Target, the major membrane immunogen (membrane-anchored lipoprotein) of Polynucleobacter: MNKYTILIMLFSTCLIAACSKSDNTKLSAEKSLELSKKCSDQSIIAFKQLGFKVGTTDFYENHYNNKLNKCFILIQSPIATASANKQLIDAFELKSYAYWEVRFDNKKLENAFQVCEITIPNEPKKLCKSADDFDKFVSAYMNE

Starting nanobody, numbered sequentially along the chain: EVQLVESGGGLVQAGGSLRLSCVASGITIEGKYMAWYRQPPGNERDWVATIGSKSTQYADSVKGRFTVSRDNAKNTLYLQMNSLEPEDTATYYCWDFSYLIWGQGTLVTVSS

Here is the predicted structure of the unmutated complex.
Amino acid sequence: MNKYTILIMLFSTCLIAACSKSDNTKLSAEKSLELSKKCSDQSIIAFKQLGFKVGTTDFYENHYNNKLNKCFILIQSPIATASANKQLIDAFELKSYAYWEVRFDNKKLENAFQVCEITIPNEPKKLCKSADDFDKFVSAYMNE
Amino acid sequence: EVQLVESGGGLVQAGGSLRLSCVASGITIEGKYMAWYRQPPGNERDWVATIGSKSTQYADSVKGRFTVSRDNAKNTLYLQMNSLEPEDTATYYCWDFSYLIWGQGTLVTVSS
Repeated sequence: MNKYTILIMLFSTCLIAACSKSDNTKLSAEKSLELSKKCSDQSIIAFKQLGFKVGTTDFYENHYNNKLNKCFILIQSPIATASANKQLIDAFELKSYAYWEVRFDNKKLENAFQVCEITIPNEPKKLCKSADDFDKFVSAYMNE
Repeated sequence: EVQLVESGGGLVQAGGSLRLSCVASGITIEGKYMAWYRQPPGNERDWVATIGSKSTQYADSVKGRFTVSRDNAKNTLYLQMNSLEPEDTATYYCWDFSYLIWGQGTLVTVSS
């Protein structure tokens, strides 16, 4: 066995390892950008498929959650001045993770009817208490 | 008690600029859906702009001329209005999505 052949193989392995480390860093950044773009593209599709309209008071933001490897869409939609809802949804599977809604009778003098639910797939449904409680829960999905 | 107080309205010539403020108390507005609406004299209230956690959206009639922004430390929402036209004359209202609360409004008059 030629010592130059062994040295070339060891040198090539070291170059591949150094190149792989640099390539893994660049590939990780490129993969993250690609996943974010795919999430953005799917989010507008999901938004429209769920019956919401771009360029109106219907509003959404999306986030690719790297920890969960899922694309989330947070939809916030007022209905005139009488009700509003918030939904955290997996943009590809269209599965709800959380739902909040408020309705008013005659604007404000009666107690608002409120729904606040945590509906993570394959977990028991839980109730949340308020819009602020809902927002705190959703923040983990929309910022990691 | 949740309260929104608008200010910064006034008389301005066409082509001019104006910055509206909306100070919130009783809630923290960071990351929340807040909006500006306007009501022209004798007309219904029209949506102007929305700000969320990381993005904004504008009505077509103001896109490119108006900018909504937020200062979390001051708990204040802003509407920067540039290239004002007489058709922008209205009472401007700040609105909070979560509580469905309006401010009392601030009048903007754009003269020819």

All structures and outcomes here are computed predictions, not measurements.

## Variant 1: CDR1 and CDR2

In silico, the binder mutations Ile29→Leu, Tyr33→Trp and Ser53→Ala should raise affinity. Tyr33 hydrogen-bonds to the target's Thr57 backbone and rests on its Phe59 and Gln76. Trp33 keeps that packing, adds target Tyr60, Glu61 and Leu74, and hydrogen-bonds to Glu61 instead. Binder position 29 still lacks a steady contact, and 53 keeps its backbone bond to Glu61. Wider coverage of the target's strands plausibly outweighs the lost salt bridge from binder Lys32 to target Asp132, though no mutation is isolated. This design becomes the reference.

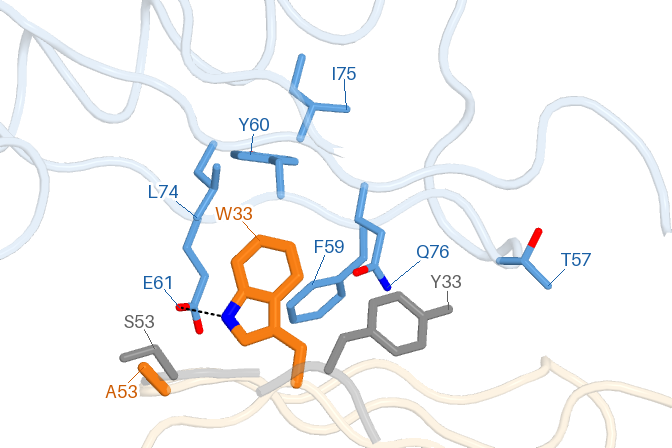
Tyr33→Trp and Ser53→Ala, old side chains gray and new ones orange, with target Phe59, Glu61 and Gln76 in blue. These views use one predicted model apiece and draw its polar contacts as dashes; the text goes by what most predictions agree on, which may be fewer bonds.

## Variant 2: CDR2 and CDR3

There is reason to expect that Gly52→Ser, Ser55→Asp and Tyr99→Lys make binding much weaker. The variant cannot be placed reliably on the target. In the reference, binder Ser55 and Tyr99 hydrogen-bond to target Glu61 and Asp132, respectively. Aspartate might repel Glu61, and serine may crowd the spot where Gly52 grazes the target.

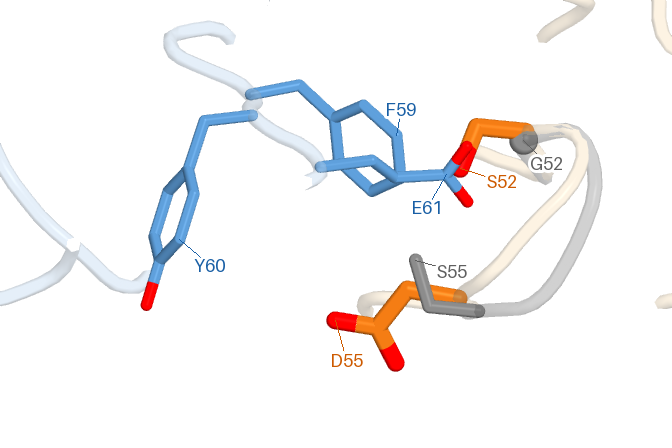
Ser55→Asp and Gly52→Ser, laid onto the reference pose, with target Phe59, Tyr60 and Glu61.

## Variant 3: Gly52 and Leu100

If Gly52→Glu and Leu100→Ser are made, the nanobody is predicted to bind far worse. No dependable complex emerges. Glutamate would bring bulk and like charge toward target Glu61, while serine would give up leucine's hydrophobic contact with target Val102 and Phe104. Either could be responsible.

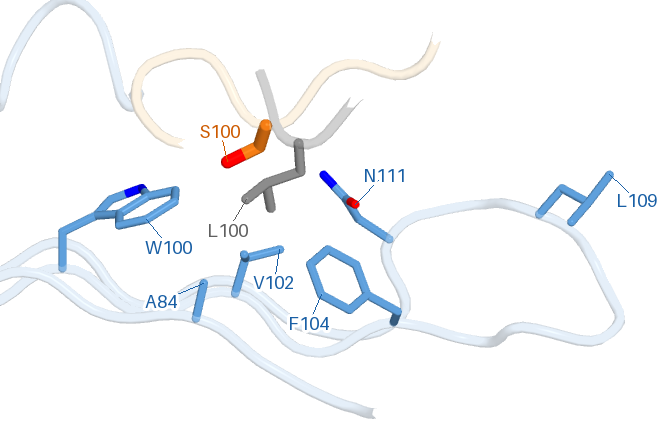
Leu100→Ser with target Val102, Phe104 and Leu109.

## Variant 4: Ala53, Lys54 and Leu100

It seems from the modelling that the variant with Ala53→Asn, Lys54→Gly and Leu100→Tyr binds much less strongly than the reference. Its placement is uncertain. Binder Ala53 and Lys54 both bond to target Glu61 through their backbones, and Lys54 also bonds to the target's Asn62 backbone. Glycine may loosen this turn, and tyrosine may fit poorly against target Val102 and Phe104.

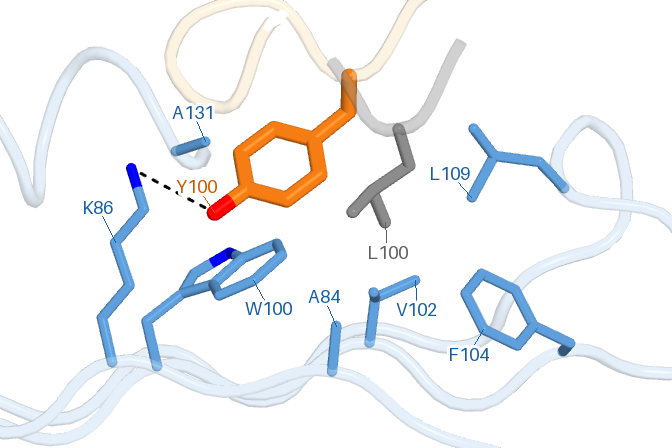
Leu100→Tyr with target Trp100, Val102 and Phe104.

## Variant 5: Gly52, Trp95 and Phe97

The variant with Gly52→Leu, Trp95→Arg and Phe97→Tyr is one to drop, with far worse predicted binding. Without a trustworthy pose, only the old contacts offer clues. Arginine would put a charge where Trp95 brushes hydrophobic target Phe104, tyrosine adds a hydroxyl near target Gln76, and leucine may obstruct the approach of CDR2.

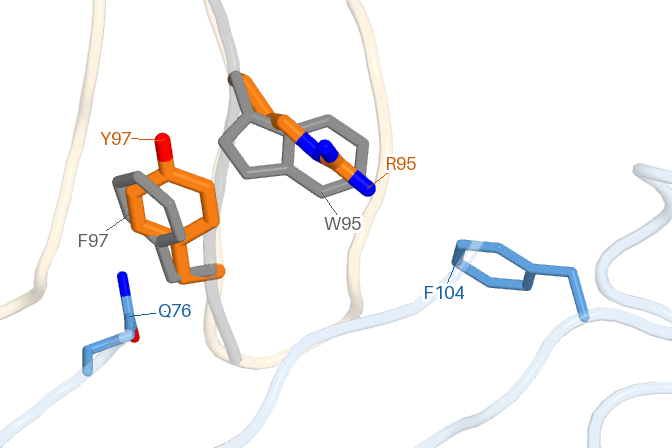
Phe97→Tyr and Trp95→Arg, laid onto the reference pose, with target Gln76 and Phe104.

## Variant 6: Leu29, Trp33 and Ala53

The binder with Leu29→Ile, Trp33→Phe and Ala53→Ser is a weaker predicted hit than the reference. Phe33 retains most of tryptophan's packing but loses target Tyr60 and the hydrogen bond to target Glu61. Ser53 gains a bond to Glu61, binder Lys32 regains its bridge to target Asp132, and binder Trp95 meets target Ile79. These gains apparently fall short, suggesting that the indole matters, although positions 29 and 53 change too.

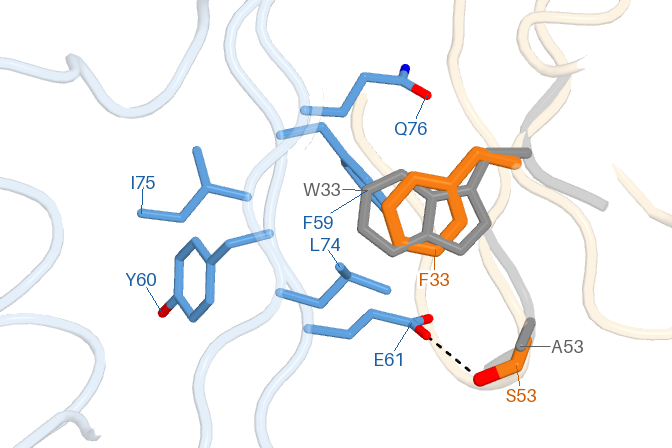
Trp33→Phe and Ala53→Ser with target Phe59, Tyr60, Glu61 and Gln76.

## Variant 7: Lys32 and Thr50

In silico, Lys32→Thr with Thr50→Asp should lower affinity sharply. The binder finds no convincing position. Its Thr50 normally lies against target Phe59, where a carboxylate would probably be costly to shield from water. Losing Lys32 also removes a positive charge near target Asp132 and Asp135.

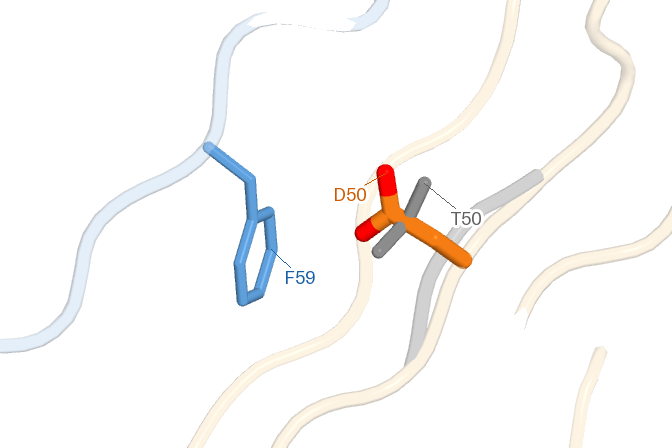
Thr50→Asp, laid onto the reference pose, with target Phe59.

## Variant 8: Thr50 and Phe97

There is reason to expect that Thr50→Ile and Phe97→Leu leave binding about the same. Ile50 keeps target Phe59 and adds Thr57, while Leu97 keeps target Gln76 and adds Ala84 and Trp100. The aliphatic pair appears tolerated, but its extra contacts bring no clear benefit, so the reference stays.

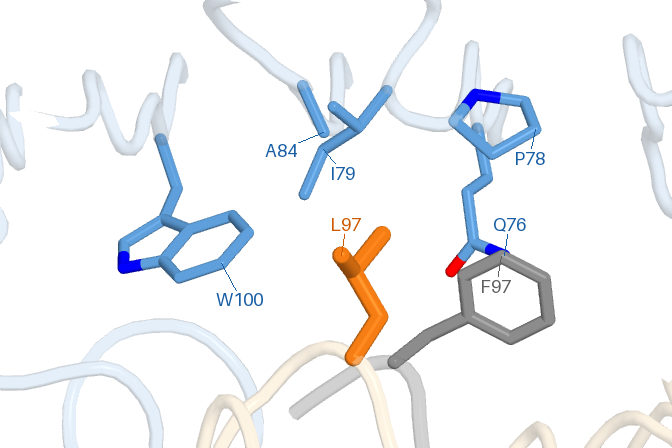
Phe97→Leu with target Gln76, Ala84 and Trp100.

## Variant 9: Thr50 and Phe97 again

If Thr50→Val and Phe97→Asn are made, the nanobody is expected to bind far worse. Val50 still touches target Phe59, Asn97 touches and hydrogen-bonds to target Gln76, and binder Trp95 picks up target Ile79. These contacts do not explain so large a loss, and neither mutation can be blamed alone.

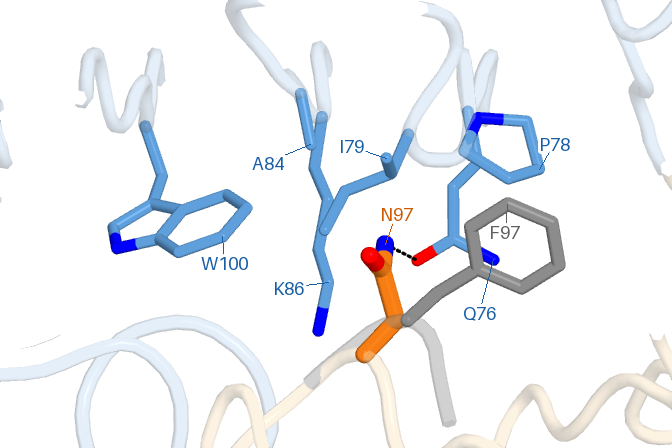
Phe97→Asn with target Gln76, Pro78 and Ile79.

## Variant 10: Gly52 and Thr56

The variant with Gly52→Leu and Thr56→Val seems, as modelled, to bind much less strongly than the reference. The binder adopts a different pose: Leu52 lies on target Pro78, and Val56 lacks threonine's light touch on target Phe59. A likely reading is that the original pose leaves no room for a side chain at 52.

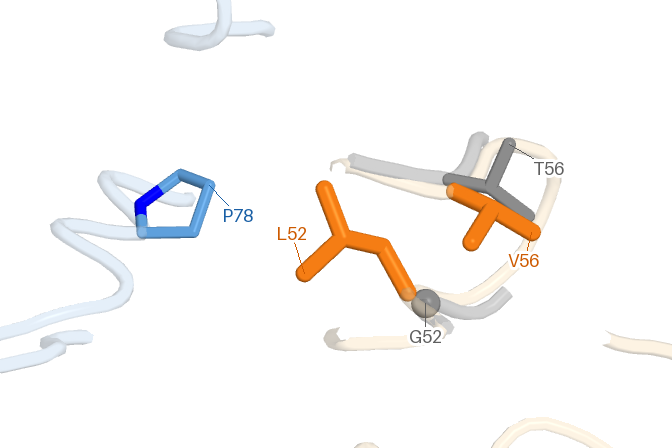
Gly52→Leu and Thr56→Val, with the old binder laid onto the new pose, and target Pro78.

## Variant 11: Trp33 and Ser55

The variant with Trp33→Val and Ser55→Phe is a discard, computed to bind far worse. Its binding mode is unresolved. Valine is probably too small to span the target from Phe59 to Gln76, and neither new side chain can hydrogen-bond to target Glu61 as the old ones do.

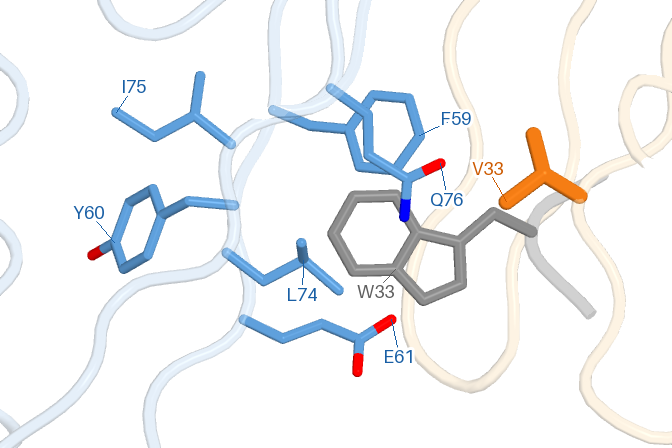
Trp33→Val with target Phe59, Glu61, Leu74 and Gln76.

## Variant 12: Tyr58 and Phe97

The binder with Tyr58→Asp and Phe97→Met is a stronger predicted hit than the reference, and replaces it. Where Phe97 meets only target Gln76, Met97 also reaches Pro78, Ala84, Lys86 and Trp100. Binder Trp95 gains target Pro78, while binder Ser98 loses its hydrogen bond to target Asp135. Flexible methionine may follow this surface better than a rigid ring. Position 58 has no steady contact before or after, but an indirect contribution remains possible.

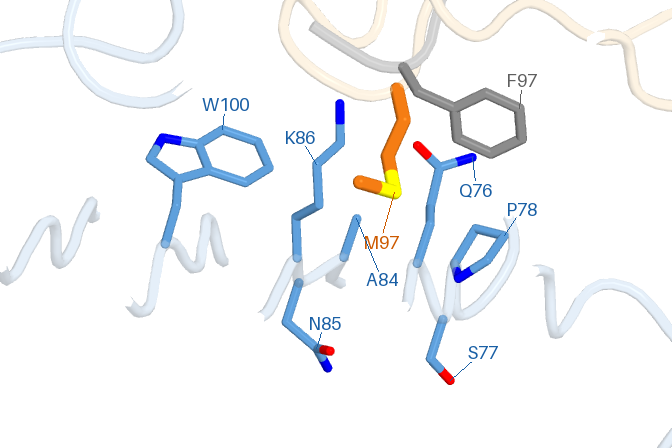
Phe97→Met with target Gln76, Pro78, Ala84, Lys86 and Trp100.

## Variant 13: Lys32 and Ala53

In silico, Lys32→His and Ala53→Lys should lower affinity. His32 loses the salt bridge that lysine now makes with target Asp135. Lys53 keeps the backbone bond to target Glu61 and adds a hydrogen bond to Asn143, but binder Ser55 no longer packs against Glu61. The lost charge pair or a disturbed CDR2 turn could account for the decline.

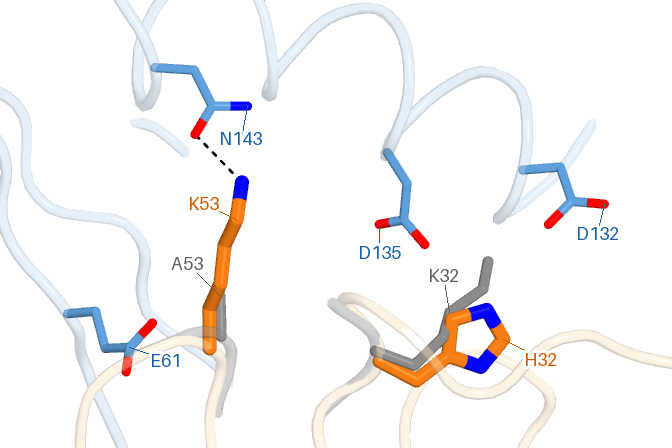
Ala53→Lys and Lys32→His with target Glu61, Asp132, Asp135 and Asn143.

## Variant 14: Gly52, Tyr99 and Leu100

There is reason to expect that Gly52→Trp, Tyr99→Pro and Leu100→Tyr make binding much weaker. No reliable arrangement is found. Proline cannot supply tyrosine's hydrogen bond to target Asp132 and may distort CDR3, while larger residues at 52 and 100 may crowd target Phe59 and Phe104, respectively.

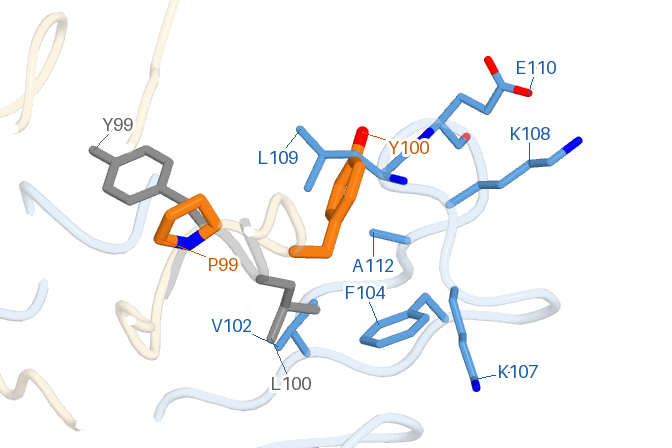
Leu100→Tyr and Tyr99→Pro, laid onto the reference pose, with target Val102, Phe104 and Leu109.

## Variant 15: Thr56 and Ser98

If Thr56→Arg and Ser98→Glu are made, the nanobody is predicted to bind about equally well. Arg56, like threonine, only skims target Phe59. Glu98 turns serine's faint contacts into a salt bridge with target Lys86 and packing against Trp100 and Ala131, but it also approaches target Asp135. Attraction and repulsion may cancel, and the reference is unchanged.

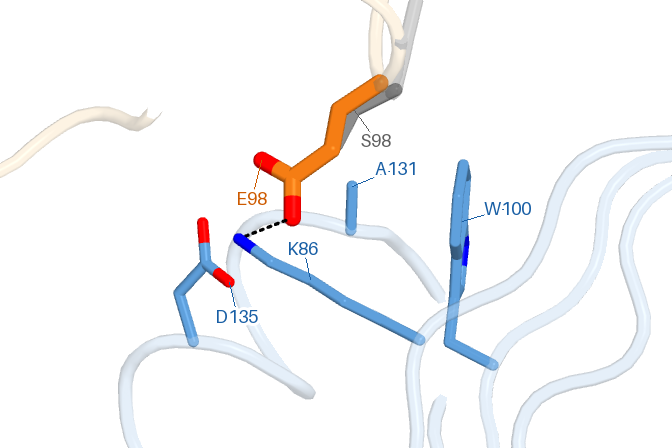
Ser98→Glu with target Lys86, Trp100, Ala131 and Asp135.

## Variant 16: Met97 and Ser98

It seems from the prediction that the variant with Met97→Ser and Ser98→Arg binds more strongly than the reference, so both mutations are kept. Ser97 trades methionine's broad packing for a hydrogen bond to target Gln76. Arg98 rests on target Ala131 and forms a salt bridge with Asp135, which binder Lys32 gives up. Binder Trp33 also reaches target Lys86. Arginine plausibly suits this acidic helix, although its effect cannot be separated from serine's.

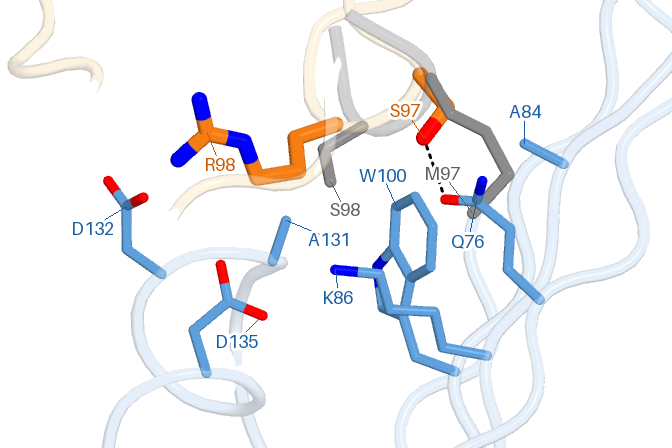
Met97→Ser and Ser98→Arg with target Gln76, Lys86, Ala131 and Asp135.

## The resulting design

Variant 16 is the best overall and is predicted to bind far better than the start. It carries Ile29→Leu, Tyr33→Trp, Ser53→Ala, Tyr58→Asp, Phe97→Ser and Ser98→Arg.

Final sequence: EVQLVESGGGLVQAGGSLRLSCVASGITLEGKWMAWYRQPPGNERDWVATIGAKSTQDADSVKGRFTVSRDNAKNTLYLQMNSLEPEDTATYYCWDSRYLIWGQGTLVTVSS

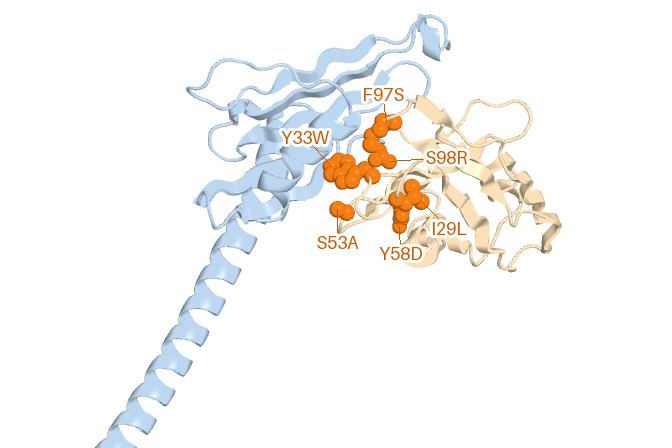
The final complex, target pale blue and binder pale orange, with side chains that differ from the start as orange spheres.

## What this target wants

The predictions favor tryptophan at binder position 33, covering the target's strands around Phe59 and Gln76 and hydrogen-bonding to Glu61. They also favor a CDR2 turn that holds Glu61 through the backbone of 53 to 55 and the Ser55 hydroxyl, with glycine at 52 and an uncharged residue at 50. Binder Trp47 and Gln57, never varied, engage the target loop around Gly55.

In CDR3, the favored combination is Arg98 and Tyr99 facing target Asp135 and Asp132, with Leu100 on the target's hydrophobic Val102, Phe104 and Leu109. Position 97 needs no ring and seems to depend on context: methionine and serine appear in improved designs, but asparagine in a much poorer one.

The predictions argue against any side chain at 52, acids at 50 or 55, a smaller residue at 33, and serine or tyrosine at 100. Each warning rests on combined mutations, with the most consistent evidence at position 52.